User: The target is a YCII-related domain-containing protein from Polyporaceae.

Target sequence: MSQADWTPPTYKHNYFLVYIPDVPNAQRSKHHDAHIKHSLPLIQNGTIKLGGALLPQTSKTTDPDVLKNVIGSWIILRAESIEKAWETIKQDPFYTSGEVWDTEKITVTPAYTGMPEVKFD

Starting minibinder: SGSIVEALKAEARALLAELKALDEEVVRLYPNFNGKVAMYAYYLPQLLAREDEIKSMTEEELRGRIELINQFIDLAKELIQEAKEAAQ

Folding the sequences together gives this model.
């Protein structure tokens, strides 16, 4: 099969990689309940496709206490456009509180996954 | 006032005990992570790690925590029901 005969699979939806560092001394515990309450329906309906915590450079994901030192969030977000992706991010209590996510450092980038069936164990 | 807060603390603790019991069944029915189970498995331990906060919560905080615990209970029950239907 020549290179010209192959095309990447298409997806039915647009996805964005969202990189979200925390402010210094982020108040995650204070806003955690509100953040989970906001996030669960979005995960259930597929708006948040994948996500997790950013960790310091020295972290080991094999450490049982790995989540004690979270420094941000990362999300694969389904949205109709980059403008809609930003609208969704701006509604999160971690954004609106001003005390968790560093709104000046957020990046939103359209993203294509080459590995749609990823399993971490 | 004070009796309302203590009633809400008792309710939160009872609901959390119910959630822990449901979680034992979810873990048994889903030995591998997939879809909704992965999301559930990520957030539930974080909620459980903050159980000690209940003793010092205000009425407003307790009502919010109770709503969140109920969200997890509903999700756990949904996962259990889905497993029962798949076994038929």
């Amino acid at each position: 099969m020549s290179q010209a005969d192959w095309t990447p699979p298409t997806y039915k939806h647009n996805y964005f990689l969202v990189y979200i560092p925390d402010v210094p001394n982020a108040q995650r515990s204070k806003h955690h309940d509100a953040h989970i309450k906001h996030s669960l329906p979005l995960i259930q309906n597929g708006t948040i496709k994948l996500g997790g915590a950013l960790l310091p450079q020295t972290s080991k994901t094999t450490d049982p206490d790995v989540l004690k030192n979270v420094i941000g969030s990362w999300i694969i977000l389904r949205a109709e456009s980059i403008e809609k992706a930003w609208e969704t991010i701006k509604q999160d209590p971690f954004y609106t509180s001003g005390e968790v996510w560093d709104t000046e450092k957020i990046t939103v980038t359209p993203a294509y996954t080459g590995m749609p069936e990823v399993k971490f164990d | 006032s004070g009796s309302i807060v203590e009633a809400l603390k008792a309710e939160a603790r009872a609901l959390l005990a119910e959630l822990k019991a449901l979680d034992e069944e979810v873990v048994r029915l889903y030995p591998n992570f997939n879809g909704k189970v992965a999301m559930y498995a990520y957030y539930l331990p974080q909620l459980l790690a903050r159980e000690d906060e209940i003793k010092s919560m205000t009425e407003e905080e307790l009502r919010g925590r109770i709503e969140l615990i109920n969200q997890f209970i509903d999700l756990a029950k949904e996962l259990i029901q889905e497993a029962k239907e798949a076994a038929q």

Advisor: Every structure and outcome here comes from prediction, and none rests on a binding measurement.

User: What happens if the first step changes the binder by F33H and Y42F?

Advisor: The pair ranks about level with the start, which remains the template for further changes. Binder position 33, in a loop, makes no lasting target contact with either side chain. Y42, in helix 2, only grazes the target's G52, A53 and L67, so F42 has little to lose.

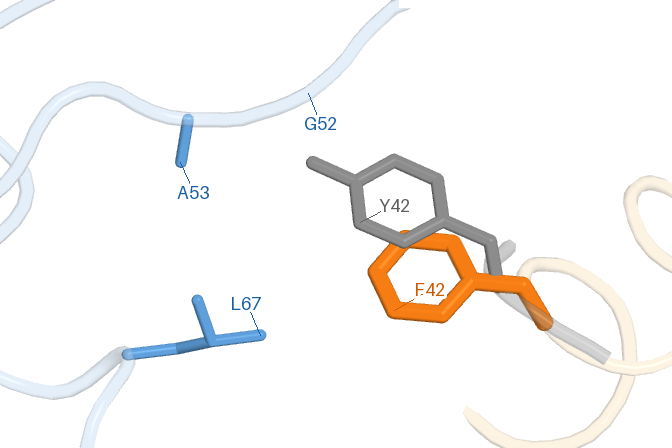
Y42F near target G52, A53 and L67, with the old side chain gray, the new one orange and target residues blue. Here and below, any dashes link polar atoms that lie close in one sampled model; the text counts only contacts that most of the models share.

User: And Y43E with R65Q?

Advisor: That is a far poorer predicted binder, with no reliable placement on the target. Y43 in helix 2 rests against the target's I36, L40 and I43, a hydrophobic patch that probably suits glutamate badly. R65 in helix 3 forms a salt bridge with target D33, which neutral glutamine cannot do. Either loss could be responsible.

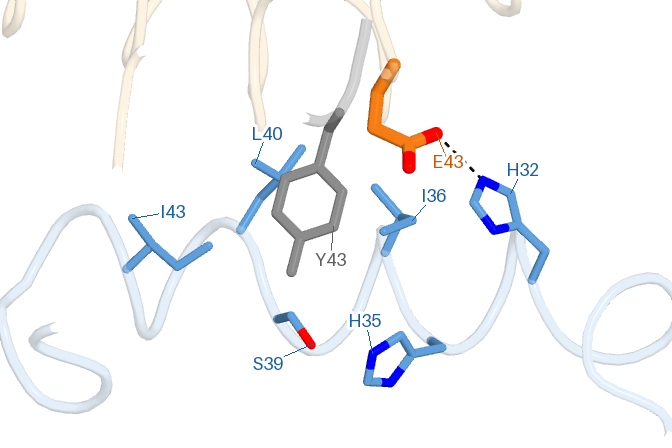
Y43E beside target I36, L40 and I43.

User: How about R65K and F72E?

Advisor: Together they are predicted to diminish binding sharply, and the pose becomes uncertain. Lysine keeps the positive charge facing target D33, but F72 in helix 3 gives up a ring that covers target I36 and L40. Putting an acid on that nonpolar surface is the likelier cause, though the changes are not separated.

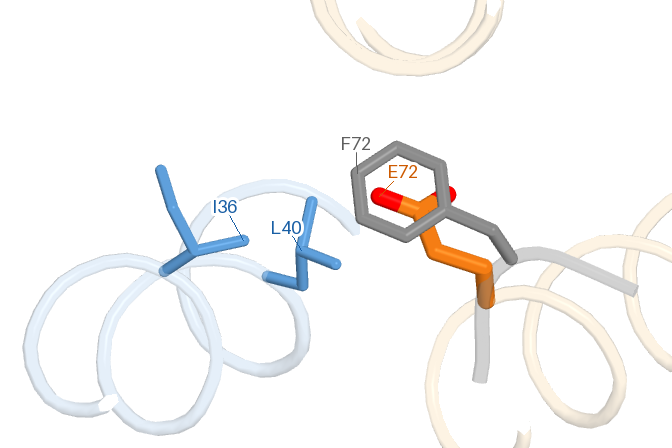
F72E with target I36 and L40.

User: What do Q46H and R50I do?

Advisor: They rank lower, without a dependable pose. In the template, both helix 2 residues touch and hydrogen-bond to target H32. R50 also bonds to the backbone of target S29 and pairs with D33. Isoleucine can make none of those polar links, which may explain the drop.

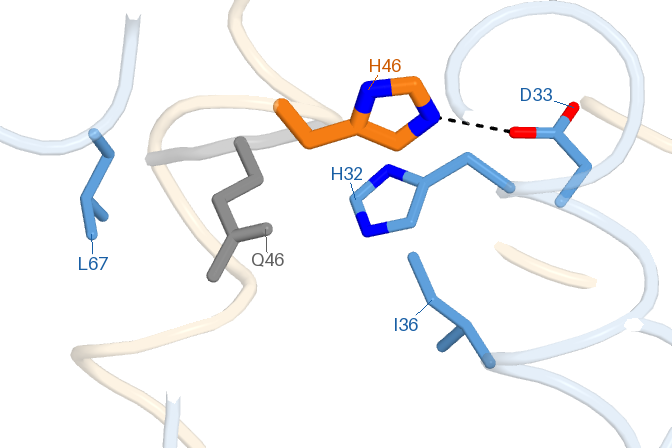
Q46H near target H32, D33, I36 and L67.

User: Suppose R50L comes with L68M?

Advisor: That is computed to be strongly unfavorable, and no convincing complex emerges. Position 50 again loses its polar group. L68 in helix 3 sits against target D33, I36 and K37, where a longer, more flexible methionine may fit less well.

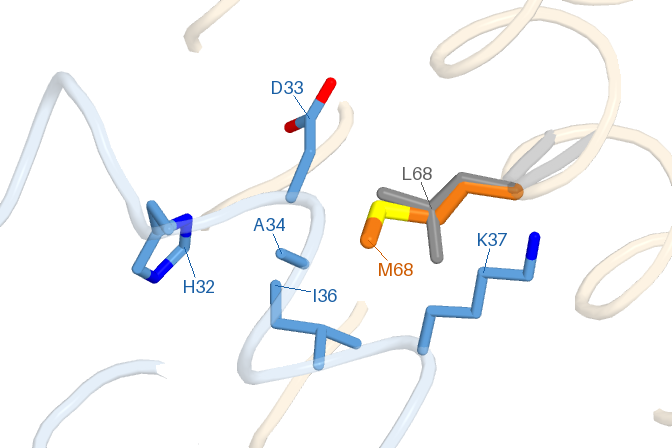
L68M, with the variant overlaid on the earlier design's pose, near target D33, I36 and K37.

User: What about A49E and L75F?

Advisor: The ranking hardly moves, so neither is kept. Position 49 in helix 2 stays out of the interface. In helix 3, L75 just brushes target Q44, while F75 lies against both L40 and Q44. The binder's K36 and E78 also reach target Q44, and its Q71 bonds to the backbone of target K37. The contacts do not explain why this brings no gain.

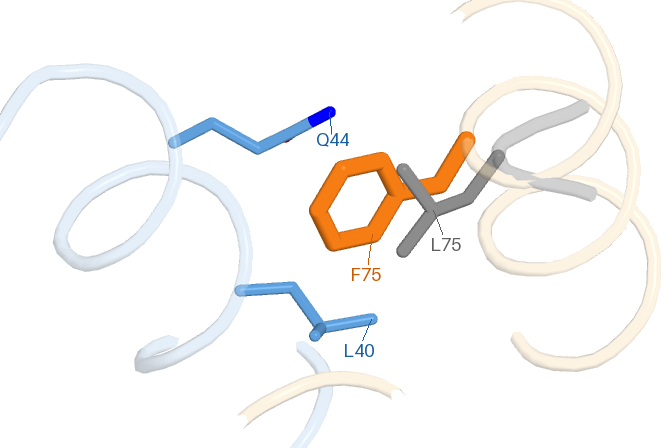
L75F beside target L40 and Q44.

User: And R65H alone?

Advisor: It is expected to hurt, and leaves the pose in doubt. Histidine is shorter than arginine and mostly uncharged, so it probably cannot maintain the salt bridge to target D33. Here the cost belongs to position 65 itself.

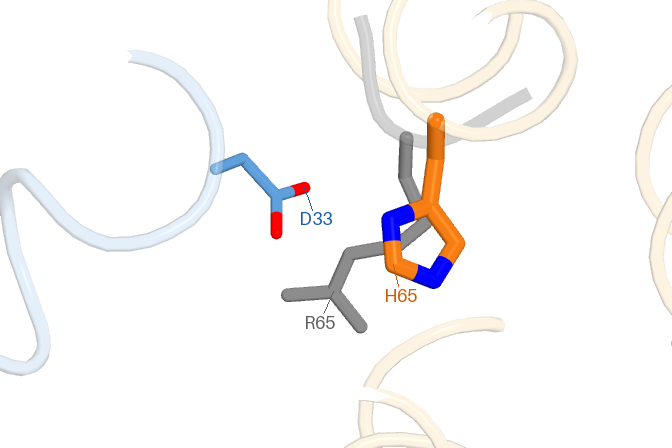
R65H with target D33.

User: What does L68F do?

Advisor: It ranks much lower, with no trustworthy docking. Phenylalanine is still hydrophobic, so shape is the probable issue: the space that leucine fills against target D33, I36 and K37 may not take a rigid ring.

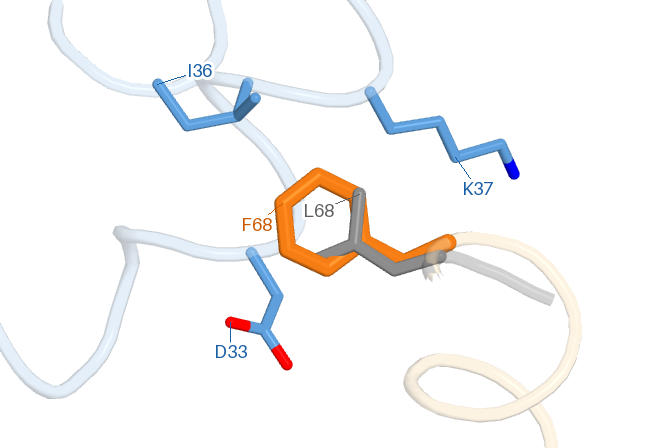
L68F with target D33, I36 and K37.

User: How do R50Y and R65H fare together?

Advisor: They make a much poorer predicted binder, again with no settled pose. Both arginines that pair with target D33 are gone. The fall is larger than with R65H alone, suggesting that tyrosine cannot replace the charge and hydrogen bonds of R50.

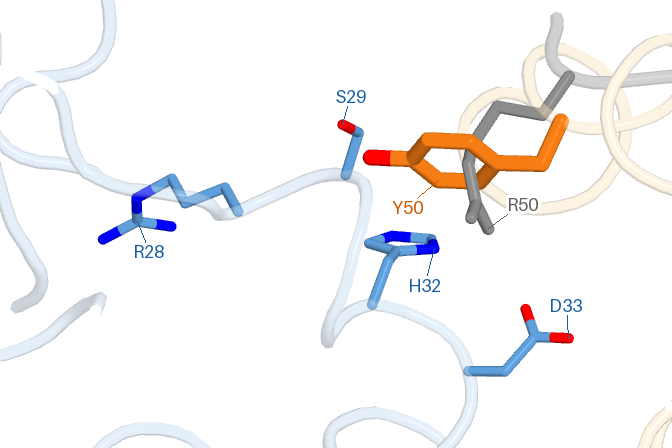
R50Y near target R28, S29, H32 and D33.

User: What about L47F with G64E?

Advisor: This pair is predicted to boost binding and becomes the template. Neither original residue has a lasting target contact. Now F47 in helix 2 extends the hydrophobic cover of target I36, and E64 in helix 3 forms a salt bridge with target K37. The binder's M39 and Y42 also settle onto the target strand at G51, G52 and A53.

In exchange, binder Q46 loses its hydrogen bond to target H32, R50 its bond to target S29, and Q71 its packing on target K37. Either change could account for the net gain.

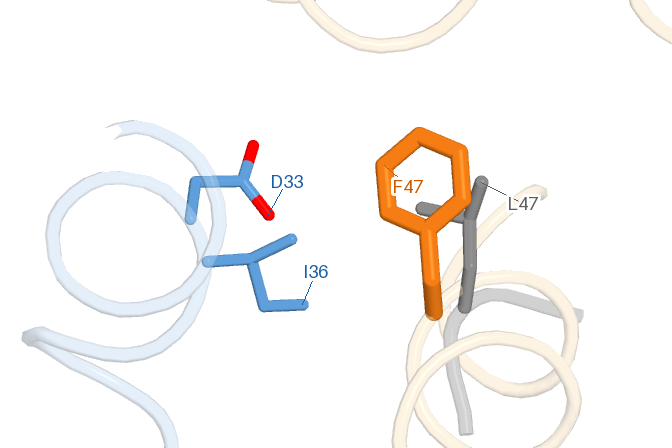
L47F near target D33 and I36.

User: And Q71M on that template?

Advisor: It ranks higher and is carried forward. Q71 in helix 3 only skims target K37, L40 and P41, whereas methionine packs against K37 and P41. A nonpolar side chain plausibly suits the proline ring and the hydrocarbon stem of lysine. Binder E53 also no longer sits close to the like-charged target D33.

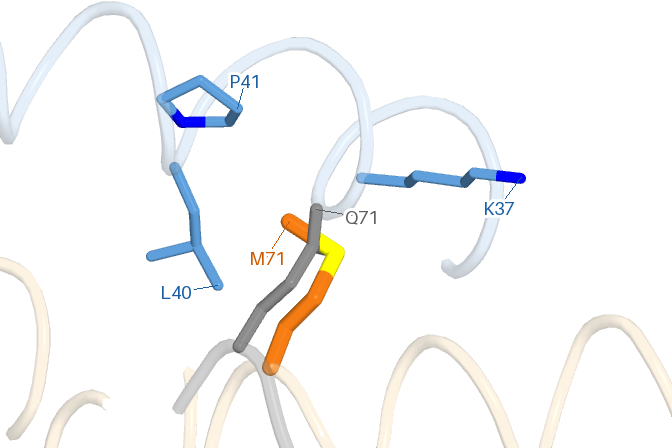
Q71M with target K37, L40 and P41.

User: What happens with R50L and F72Y?

Advisor: They are expected to hurt considerably. L50 still touches target H32, but the hydrogen bond to it and the salt bridge to D33 disappear. Y72 keeps its contacts with target I36 and L40, though it brings a hydroxyl to a greasy site. Elsewhere, binder M39 leaves target G51, Y42 leaves target L67, and Y43 loses a hydrogen bond it has by now made with target H35. The result fits a need for R50 without excluding a cost from Y72.

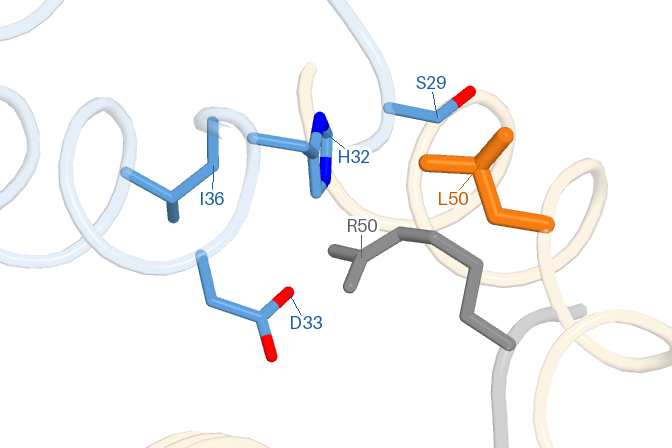
R50L near target S29, H32, D33 and I36.

User: How about A14E and Y43K?

Advisor: These are computed to be unfavorable. Position 14 in helix 1 stays clear of the target. The template's Y43 lies across target H35, I36, S39 and I43. Lysine retains the hydrogen bond to H35 but packs only on I43, and binder Q46 slips off target H32. Although binder M71 gains target L40, the missing ring seems to matter more.

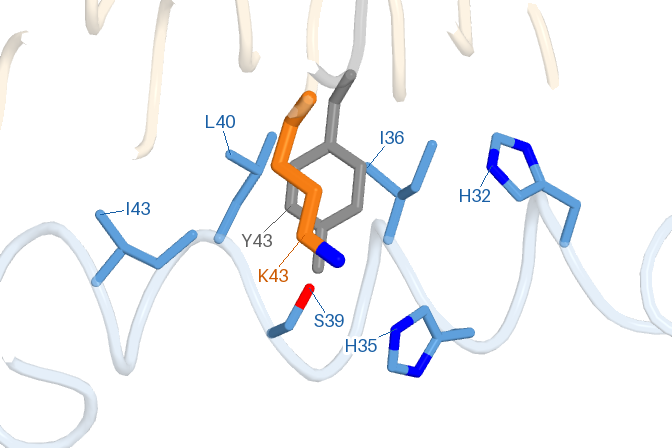
Y43K among target H35, I36, S39 and I43.

User: And G35P with L75F?

Advisor: That is a far better predicted binder, and it takes over as the template. The template's L75 packs only on target Q44, while the larger F75 spans L40, I43 and Q44. Binder M71 reaches target L40 too. P35 in helix 2 only lightly touches target K49 and L50, but may stiffen the backbone where glycine leaves it flexible. Since L75F brings no gain alongside A49E on the starting design, the benefit could come from proline, from the altered template or from the combination.

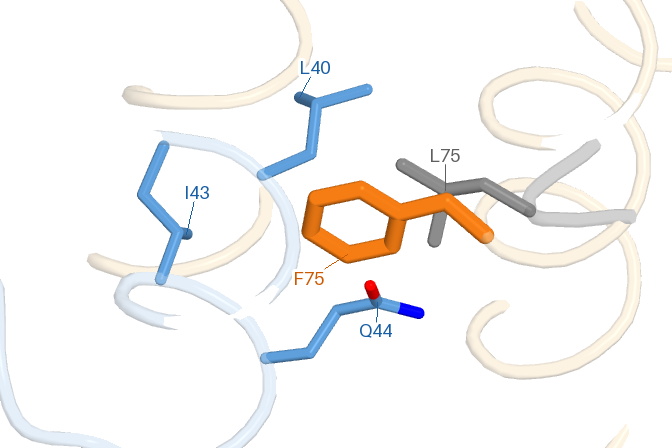
L75F with target L40, I43 and Q44.

User: What does Y43L do?

Advisor: It is predicted to diminish binding greatly. Leucine keeps contact with target I43, but loses the hydrogen bond to H35 and the packing on H35, I36 and S39. New contacts from binder K36 to target Q44 and from Y42 to the backbone of target A53 do not compensate. Hydrophobicity alone appears insufficient without tyrosine's broad ring and polar tip.

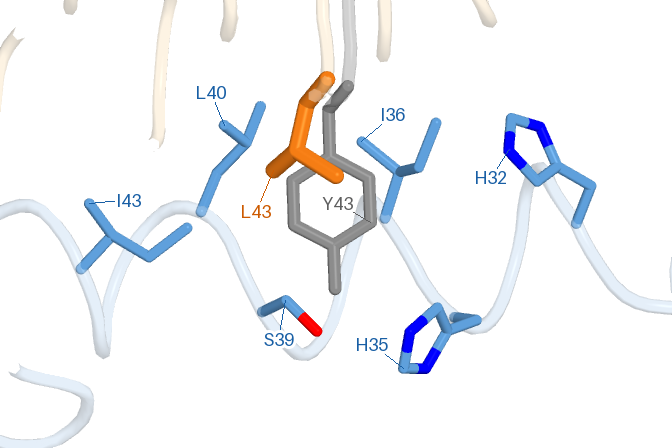
Y43L among target H35, I36, S39 and I43.

User: And F72L with F75H?

Advisor: They rank far lower, so the template stands. The smaller L72 holds target L40 but misses I36, and the more polar H75 holds target Q44 but misses L40 and I43. Binder M39, Y42 and Y43 also lose packing on target L50, G52 and H35, respectively, while R65 and E67 gain some on target D33 and K37. Thinner cover of the hydrophobic patch is the likely cause.

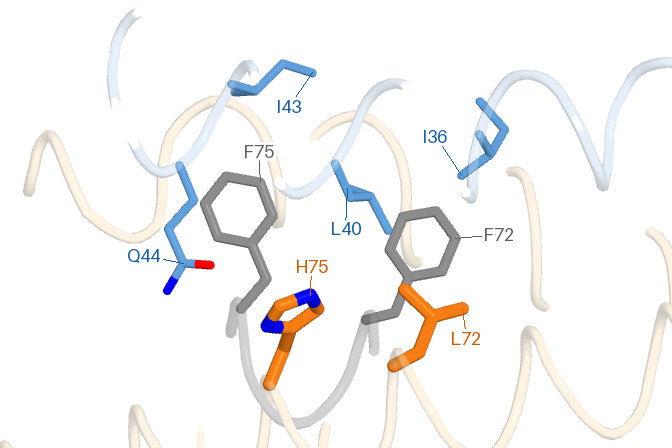
F75H and F72L with target I36, L40, I43 and Q44.

User: Which design comes out best overall?

Advisor: The one carrying G35P, L47F, G64E, Q71M and L75F ranks far higher than the start, with a confidently predicted interface.

Final sequence: SGSIVEALKAEARALLAELKALDEEVVRLYPNFNPKVAMYAYYLPQFLAREDEIKSMTEEELRERIELINMFIDFAKELIQEAKEAAQ

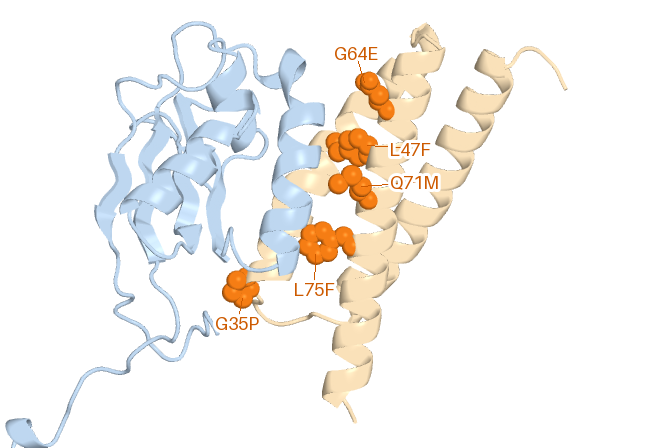
The whole final complex, with the target pale blue, the binder pale orange and side chains that differ from the start as orange spheres.

User: So what does this target want from a binder?

Advisor: The predictions favor broad hydrophobic cover of the target's helical face at I36, L40 and I43, supplied by binder helices 2 and 3. That means tyrosine at 43, which also bonds to target H35, leucine at 68, and methionine at 71 against target K37, L40 and P41. Phenylalanines at 47, 72 and 75 complete the cover, though none is tested alone. Binder M39 and Y42 extend it onto the neighboring target strand.

Around this core, the predictions favor arginines at 50 and 65 facing target D33, with R50 and Q46 against target H32. Glutamates at 67 and 78 meet target K37 and Q44. P35 and E64 arrive in favorable pairs, but neither has a firm target contact in the final model.

The changes to avoid are those predicted to do poorly: replacing either arginine with a neutral residue, swapping Y43 for leucine or a charged side chain, putting a ring at 68, and making 72 and 75 smaller or more polar.